Side-chain substitutions in a nanobody against Cro protein

The target is Cro protein, with this sequence: MARSEIEVGELYMILKDRKQLASVMIVQGISQRELAKAAGWKSHSYLGRLLRGEKRTLDGDAALRIAHRLGMPVDMLFLTVVSEKTGSEIRSSDTKRGVA

The starting nanobody, numbered sequentially rather than by an antibody scheme, is: EVQLVESGGGLVQPGGSLTLSCAASGFTFRIPQMAWYRQAPGKKRELVAGINRFGDTLYMDSVKGRFTISRDNAKNSVYLQMNSLRAEDTAVYYCAAISSSPGLKISWGQGTLVTVSS

Predicted structure:
Amino acid sequence: MARSEIEVGELYMILKDRKQLASVMIVQGISQRELAKAAGWKSHSYLGRLLRGEKRTLDGDAALRIAHRLGMPVDMLFLTVVSEKTGSEIRSSDTKRGVA
Amino acid sequence: EVQLVESGGGLVQPGGSLTLSCAASGFTFRIPQMAWYRQAPGKKRELVAGINRFGDTLYMDSVKGRFTISRDNAKNSVYLQMNSLRAEDTAVYYCAAISSSPGLKISWGQGTLVTVSS
Repeated sequence: MARSEIEVGELYMILKDRKQLASVMIVQGISQRELAKAAGWKSHSYLGRLLRGEKRTLDGDAALRIAHRLGMPVDMLFLTVVSEKTGSEIRSSDTKRGVA
Repeated sequence: EVQLVESGGGLVQPGGSLTLSCAASGFTFRIPQMAWYRQAPGKKRELVAGINRFGDTLYMDSVKGRFTISRDNAKNSVYLQMNSLRAEDTAVYYCAAISSSPGLKISWGQGTLVTVSS
């Protein structure tokens, strides 16, 4: 299958500014490992990719947990994206997910 | 109750321009993000452009350099300037308001049709 599907109402987040996130982590003394754990990820590998700009997307729950851990409004760090599937093909368009 | 009303859609030739407008009402306010989505017949609704309350923007790749999202907070309105329109831009365009407090919630407008055809 060359592409994935997104269900109606599915939400995900796009990291607005990776350098802003990195700076906040430095100011607060929060490691990649610590923040990834807060996001609900088993390792910090994906957070590293976000910080290097190799990925930009993550699911809404992880984004909310990251924002909560940093004491920031989620909209300072992330933009919300919705994808909807409507009576088109059974299949999918390319979908980027930031879930680890 | 939140209401979003789009306008500005219509028929335009390839290479043409349109400006879409979205007037918002009924908000108790802290809408963190506004966006334009579009849905072509038989396709998924997809993000076109987004703008948060700070003015940071996001565009899908195929519209970068052609479309510009902007907002006027005093008028509770968001706009989409669409230039260099192509047939593949034909869709119903929806205004969306996305709240992250409490939880993630999205409100949709009724849509405005944009048709790009010779």

All structures and binding outcomes here are computed estimates of the interface, untested by experiment.

The first mutant has valine in place of Pro32 in CDR1, with serine for Arg53 and tyrosine for Phe54 in CDR2. Pro32 has no steady partner, Arg53 forms a salt bridge with the target's Asp75, and Phe54 rests on the target's Met76. Following these substitutions, the complex is predicted to be less stable, so the starting design remains the incumbent, the best so far. The mutant cannot be placed reliably on the target, which leaves the cause open.

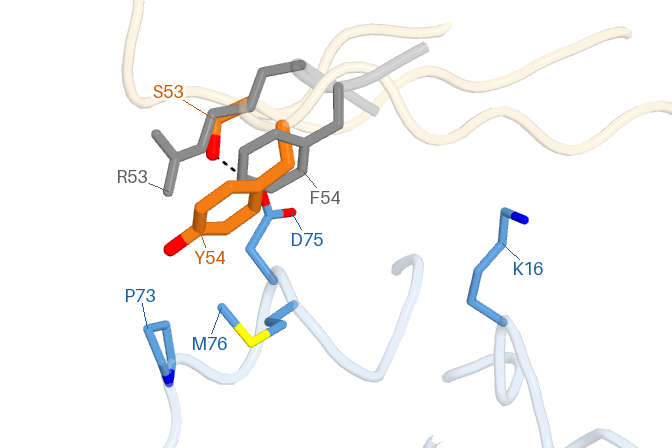
Tyrosine for Phe54 and serine for Arg53 near the target's Asp75 and Met76, with old side chains gray, new ones orange and target residues blue. Throughout, dashed lines are the polar contacts of just the one model drawn; the description keeps to bonds found in a majority of the models.

The second mutant pairs serine in place of Arg53, the partner of the target's Asp75, with valine in place of Ile106, a CDR3 residue lying against the target's Val82. It is predicted to bind far more tightly and becomes the incumbent. Ser53 hydrogen-bonds to Asp75, and Val106 still meets Val82. The nanobody shifts, so that its Asn52 hydrogen-bonds to the backbone of Asp75 and its Phe54 also reaches that residue. The smaller side chains may allow closer seating, though neither can be credited alone.

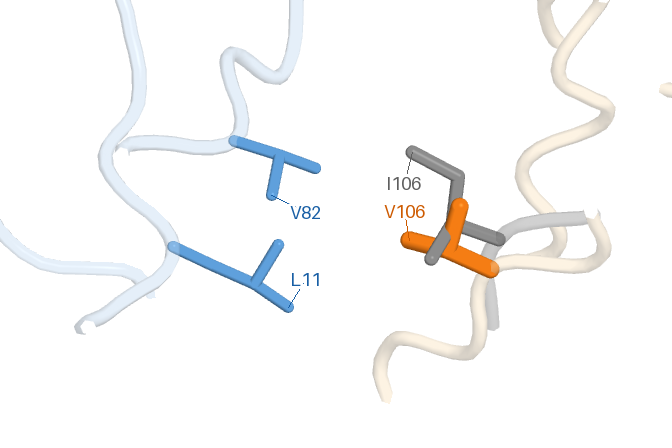
Valine for Ile106 beside the target's Leu11 and Val82.

Next, isoleucine replaces Pro32 and arginine replaces Ser53, both of which now touch the target's Asp75. Predicted affinity falls, and the pair is dropped. Arg53 regains its salt bridge, but Ile32 finds no steady contact, and the nanobody's Leu104 leaves the target's Leu64. The charge pair apparently does not make up for the lost packing here.

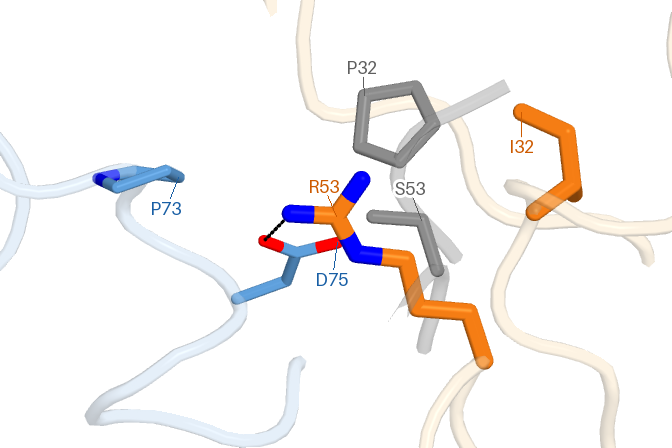
Arginine for Ser53 and isoleucine for Pro32, with the target's Pro73 and Asp75.

The fourth mutant has tyrosine in place of Phe54, valine in place of Leu58 and asparagine in place of Ser107. On the target, Phe54 covers Asp75 and Met76, Leu58 spans Ile14 and Leu79, and Ser107 grazes Arg3 and Ser4. The modelled complex is less stable, and the incumbent stays. Tyr54 and Asn107 keep the old contacts, but Val58 misses Ile14, and the nanobody's Pro32 parts from Asp75. Valine may be too short to bridge the two hydrophobic residues.

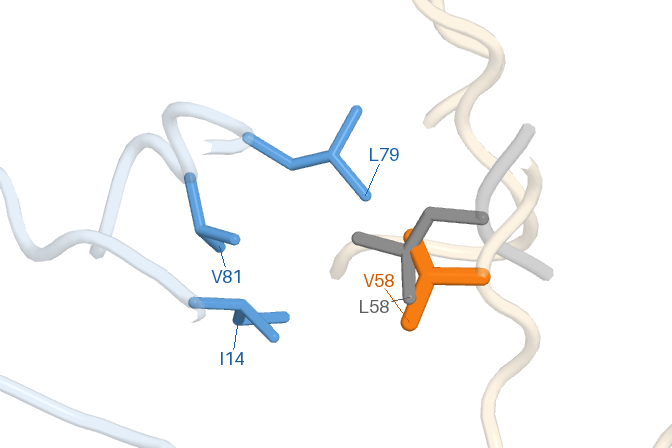
Valine for Leu58 among the target's Ile14, Leu79 and Val81.

Leucine now replaces Phe54, which lies on the target's Asp75 and Met76, and valine replaces Thr57, which brushes the target's Leu79. This mutant is expected to bind far less tightly than the incumbent and is set aside. No dependable binding geometry emerges. Losing the broad aromatic face may matter, but that cannot be separated from the change at position 57.

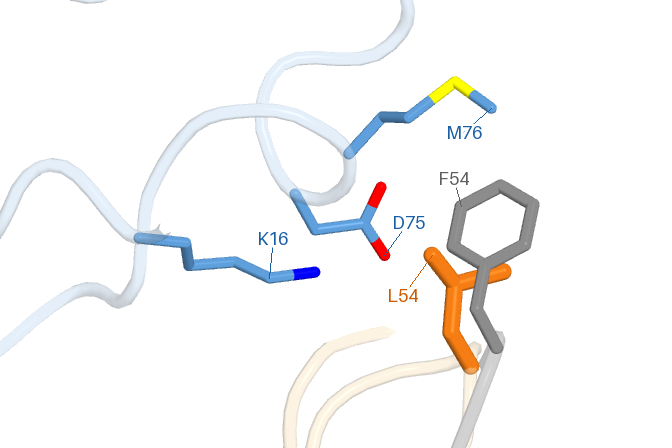
Leucine for Phe54 near the target's Lys16, Asp75 and Met76.

The sixth mutant carries glutamine in place of Asp56, which forms a salt bridge with the target's Lys16, and threonine in place of Ser107, which skims the target's Arg3 and Ser4. Computed affinity falls, and neither is kept. Gln56 still lies against Lys16 but has no charge to pair with it, while Thr107 holds no steady contact. The missing salt bridge is the likelier cause.

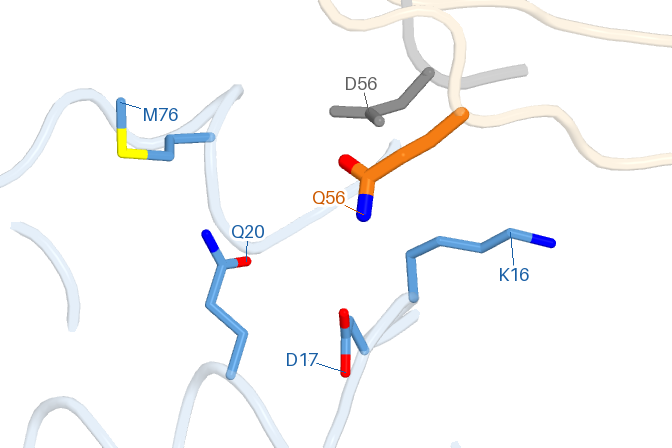
Glutamine for Asp56, with the target's Lys16, Asp17 and Gln20.

In the seventh mutant, isoleucine replaces Pro32, which leans on the target's Asp75, and tyrosine replaces Ser53, which hydrogen-bonds to it. The complex is predicted to be more stable, and both substitutions pass into the incumbent. In a shifted pose, Ile32 meets Asp75 and Tyr53 only grazes it. The nanobody's Val106 gains the target's Leu11, while its Gln33 and Leu58 lose the target's Leu79. This mutant differs from the third only at position 53, so tyrosine outperforms arginine in this background, perhaps through how the nanobody sits.

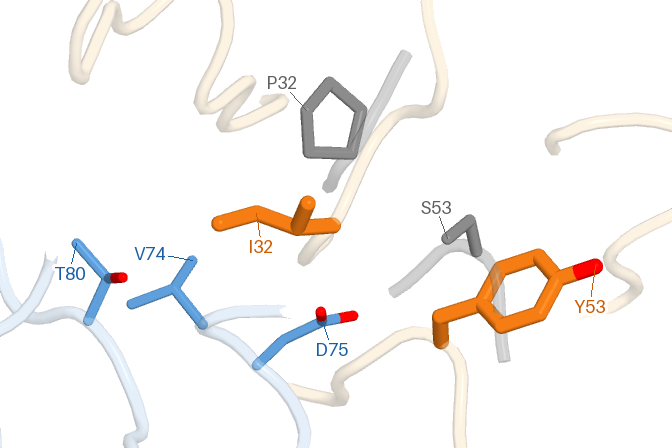
Isoleucine for Pro32 and tyrosine for Ser53 near the target's Val74, Asp75 and Thr80.

The eighth mutant puts isoleucine in place of Phe54, on the target's Asp75 and Met76, and glutamate in place of Asp56, paired with the target's Lys16. It is predicted to bind far less tightly, and the incumbent stands. Its position on the target is uncertain. Glutamate preserves the charge, so its extra length or the loss of the ring at 54 may be responsible.

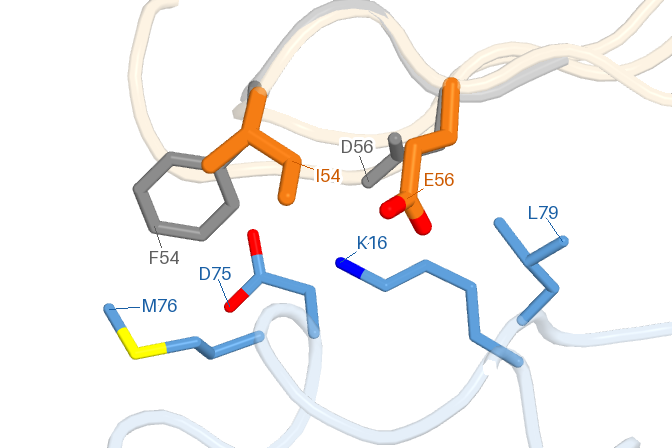
Glutamate for Asp56 and isoleucine for Phe54, laid onto the incumbent's pose near the target's Lys16, Asp75 and Met76.

Glutamine then replaces Tyr59, which has no steady partner, and methionine replaces Val106, which touches the target's Leu11 and Val82. Predicted affinity drops steeply, and both are discarded. Gln59 also makes no steady contact, and Met106 keeps Val82 but loses Leu11, although the nanobody's Arg45 picks up the target's Ile6. Compact valine may fit this hydrophobic patch better than flexible methionine, or Tyr59 may support the nanobody's own structure.

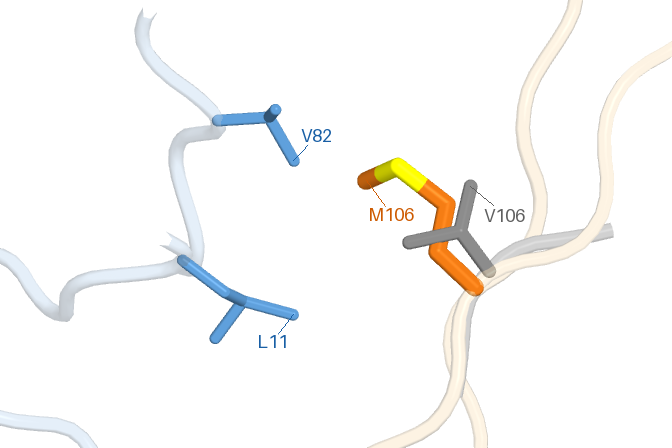
Methionine for Val106 beside the target's Leu11 and Val82.

The tenth mutant has isoleucine in place of Asn52 and tyrosine in place of Ser100. On the target, Asn52 hydrogen-bonds to the Asp75 backbone and touches Leu79, while Ser100 just reaches Val74. The computed complex is far less stable, leaving the incumbent unchanged. The nanobody moves, Ile52 merely rests against Asp75, and Tyr100 has no steady partner. Isoleucine's side chain cannot hydrogen-bond, which plausibly contributes to the loss.

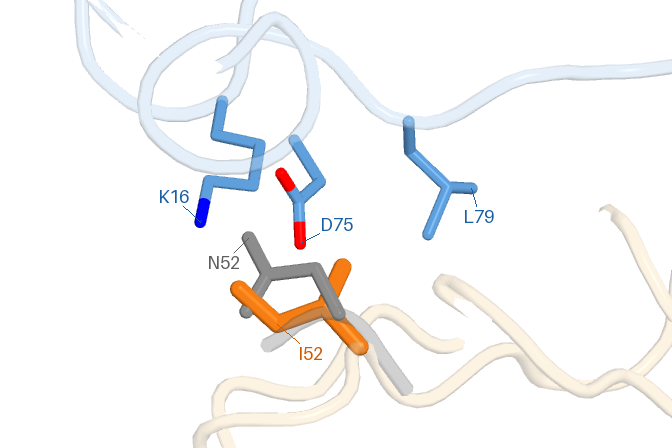
Isoleucine for Asn52, with the target's Lys16, Asp75 and Leu79.

Next come threonine in place of Ile32, which contacts the target's Asp75, and leucine in place of Ser100, at the edge of the target's Val74. The mutant is predicted to bind far less tightly and is not retained. As the pose changes, Leu100 settles against the target's Leu11, Met13 and Val74. However, Asp75 loses its contacts with nanobody positions 32 and 54, its hydrogen bond with Asn52 and a salt bridge with the nanobody's Arg30. The new hydrophobic contacts seem not to repay those losses.

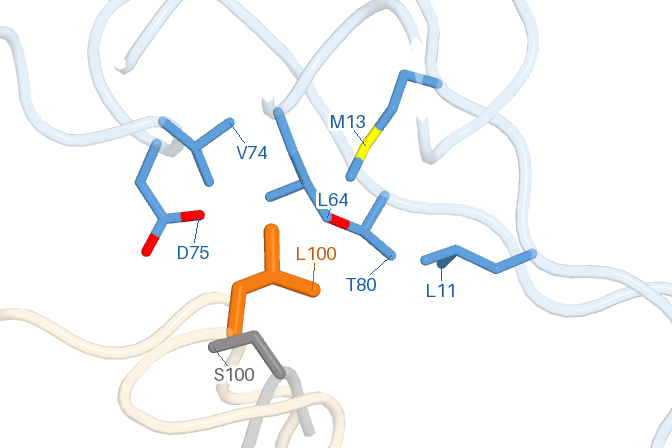
Leucine for Ser100 among the target's Leu11, Met13, Leu64 and Val74.

The twelfth mutant combines arginine in place of Gln33, proline in place of Asp56 and threonine in place of Val106. Their respective target partners are Thr80, through a backbone hydrogen bond; Lys16, through a salt bridge; and Leu11 and Val82. Expected affinity falls sharply, and the incumbent remains. No trustworthy arrangement of the complex is found. Each substitution alters the chemistry of an existing contact, so any could contribute.

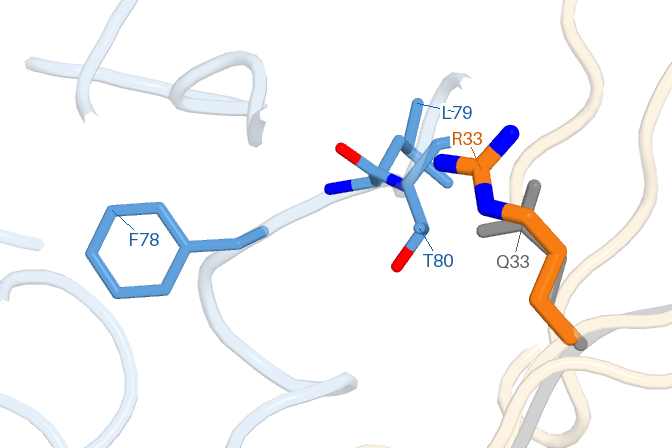
Arginine for Gln33, laid onto the incumbent's pose beside the target's Phe78, Leu79 and Thr80.

The thirteenth mutant has isoleucine in place of Leu58, arginine in place of Ser101 and proline in place of Lys105. Leu58 lies against the target's Ile14, Ser101 has no steady contact, and Lys105 brushes the target's Leu11. The complex is predicted to be far less stable, and none is kept. The pose is too uncertain to show why, though proline might distort CDR3 and isoleucine's branching might fit poorly.

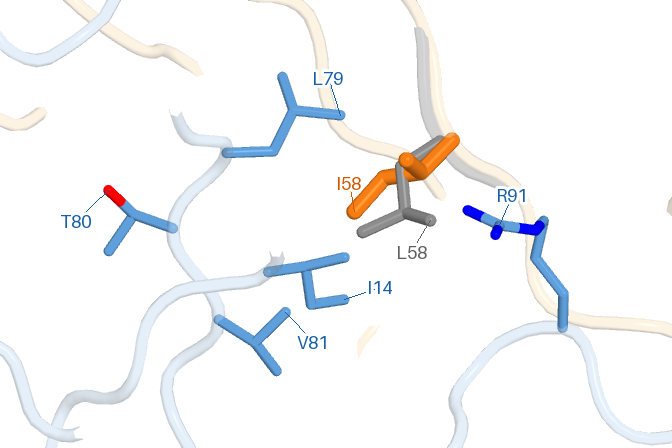
Isoleucine for Leu58, laid onto the incumbent's pose near the target's Ile14, Leu79 and Val81.

Arginine now replaces Tyr53, valine replaces Ser99 and leucine replaces Ser100. Tyr53 and Ser100 lightly touch the target's Asp75 and Val74, respectively, and Ser99 has no steady partner. This mutant is predicted to bind more tightly and becomes the incumbent. Arg53 forms a salt bridge with Asp75, Val99 makes no steady contact, and Leu100 grazes the target's Leu64. The nanobody shifts, its Arg30 releasing Asp75 and its Lys44 leaving the target's Glu84. Since arginine fares worse than tyrosine when both serines are present, the CDR3 substitutions probably contribute, perhaps by reshaping the loop.

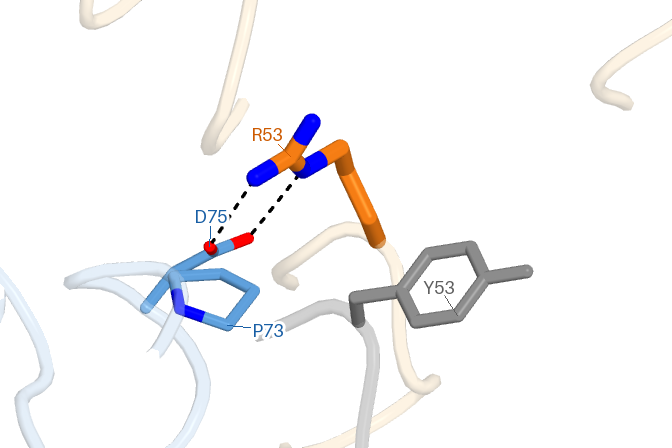
Arginine for Tyr53 beside the target's Pro73 and Asp75.

The fifteenth mutant has phenylalanine in place of Asn52, which engages the target's Asp75 backbone and Leu79, and isoleucine in place of Tyr59, which now skims the target's Lys96. Modelled affinity falls a long way, and the incumbent stays. In an altered pose, Phe52 meets the target's Lys16 and Leu79 without the hydrogen bond, and Ile59 has no steady contact. As with isoleucine at 52, hydrophobic bulk appears a poor exchange for the small amide.

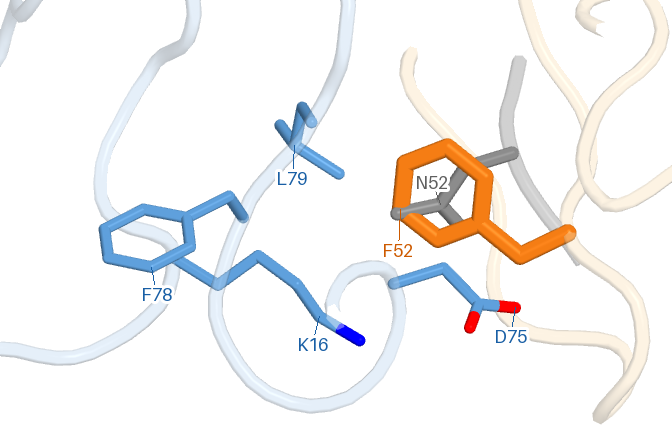
Phenylalanine for Asn52 among the target's Lys16, Asp75 and Leu79.

Asparagine then replaces Leu58, which rests on the target's Ile14, and tyrosine replaces Ile98, which rests on the target's Thr80. The predicted complex is far less stable, and the pair is dropped. The new contacts cannot be assigned with confidence. A polar amide may suit Ile14 poorly, and a large ring may crowd Thr80.

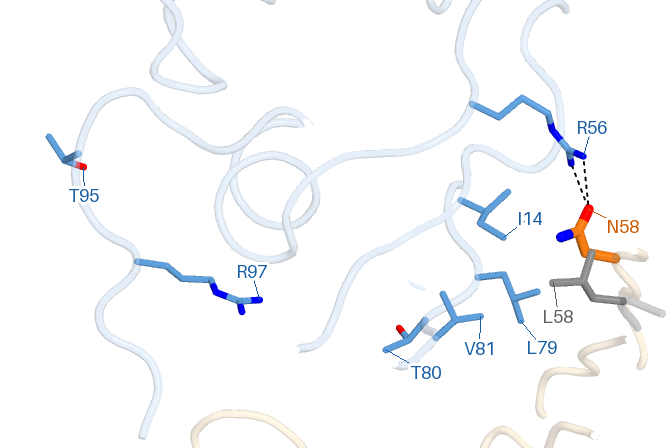
Asparagine for Leu58 near the target's Ile14, Leu79 and Val81.

The seventeenth mutant carries phenylalanine in place of Gln33, tyrosine in place of Ile98 and histidine in place of Leu104. Gln33 and Ile98 both engage the target's Thr80, while Leu104 nestles among the target's Leu11, Met13 and Leu64. It is expected to bind far less tightly and is set aside. With no reliable pose, the cause is unresolved, but a lost hydrogen bond, crowding and a polar ring in a hydrophobic patch are all candidates.

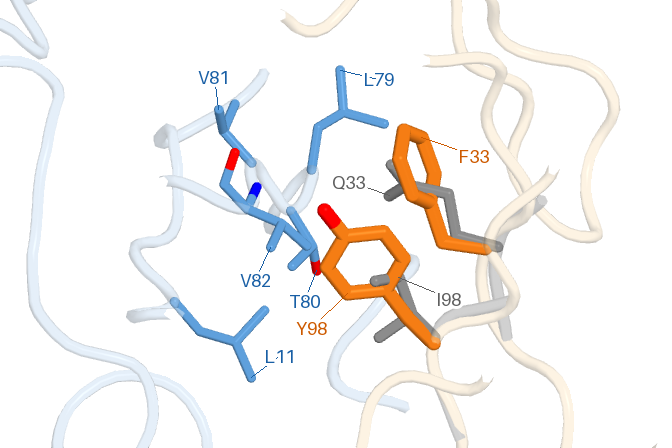
Phenylalanine for Gln33 and tyrosine for Ile98, laid onto the incumbent's pose near the target's Leu79, Thr80 and Val82.

The best design overall is the fourteenth mutant, with isoleucine in place of Pro32, valine in place of Ser99, leucine in place of Ser100 and valine in place of Ile106. Position 53 is arginine, as at the start. It is predicted to bind far better than the starting nanobody, with moderate confidence in the modelled interface.

Its sequence is: EVQLVESGGGLVQPGGSLTLSCAASGFTFRIIQMAWYRQAPGKKRELVAGINRFGDTLYMDSVKGRFTISRDNAKNSVYLQMNSLRAEDTAVYYCAAIVLSPGLKVSWGQGTLVTVSS

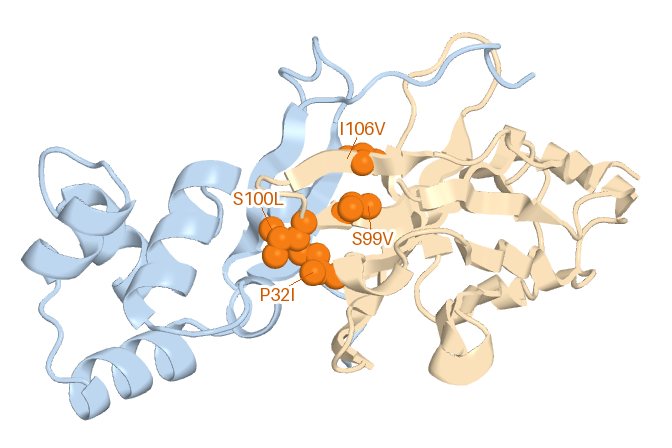
The whole final complex, with the target pale blue, the nanobody pale orange and side chains that differ from the start as orange spheres.

The predictions favor a binder that follows the target's strand from Leu79 to Val82. The nanobody's Gln33 and Tyr37 hydrogen-bond to that strand's backbone, while its Leu47 and Ile98 add nonpolar contact. Hydrophobic side chains cover the neighboring surface, with Leu58 on the target's Ile14, Leu104 on its Leu11, Met13 and Leu64, a compact Val106 on its Leu11 and Val82, and Trp108 on its Ile6 and Val82. Around the target's Asp75 and Met76, the favored set is isoleucine at 32, a small hydrogen-bonding amide at 52 and phenylalanine at 54, with aspartate at 56 facing the target's Lys16. Arginine at 53 can pair with Asp75, but its value depends on the surrounding loops.

The predictions disfavor mutants that put hydrophobic bulk at 52, replace Phe54 or Asp56, alter Leu58, enlarge 33 or 98, or bring polar groups to 104 or 106. Because these substitutions all come in combinations, they are best read as cautions rather than as separately established effects.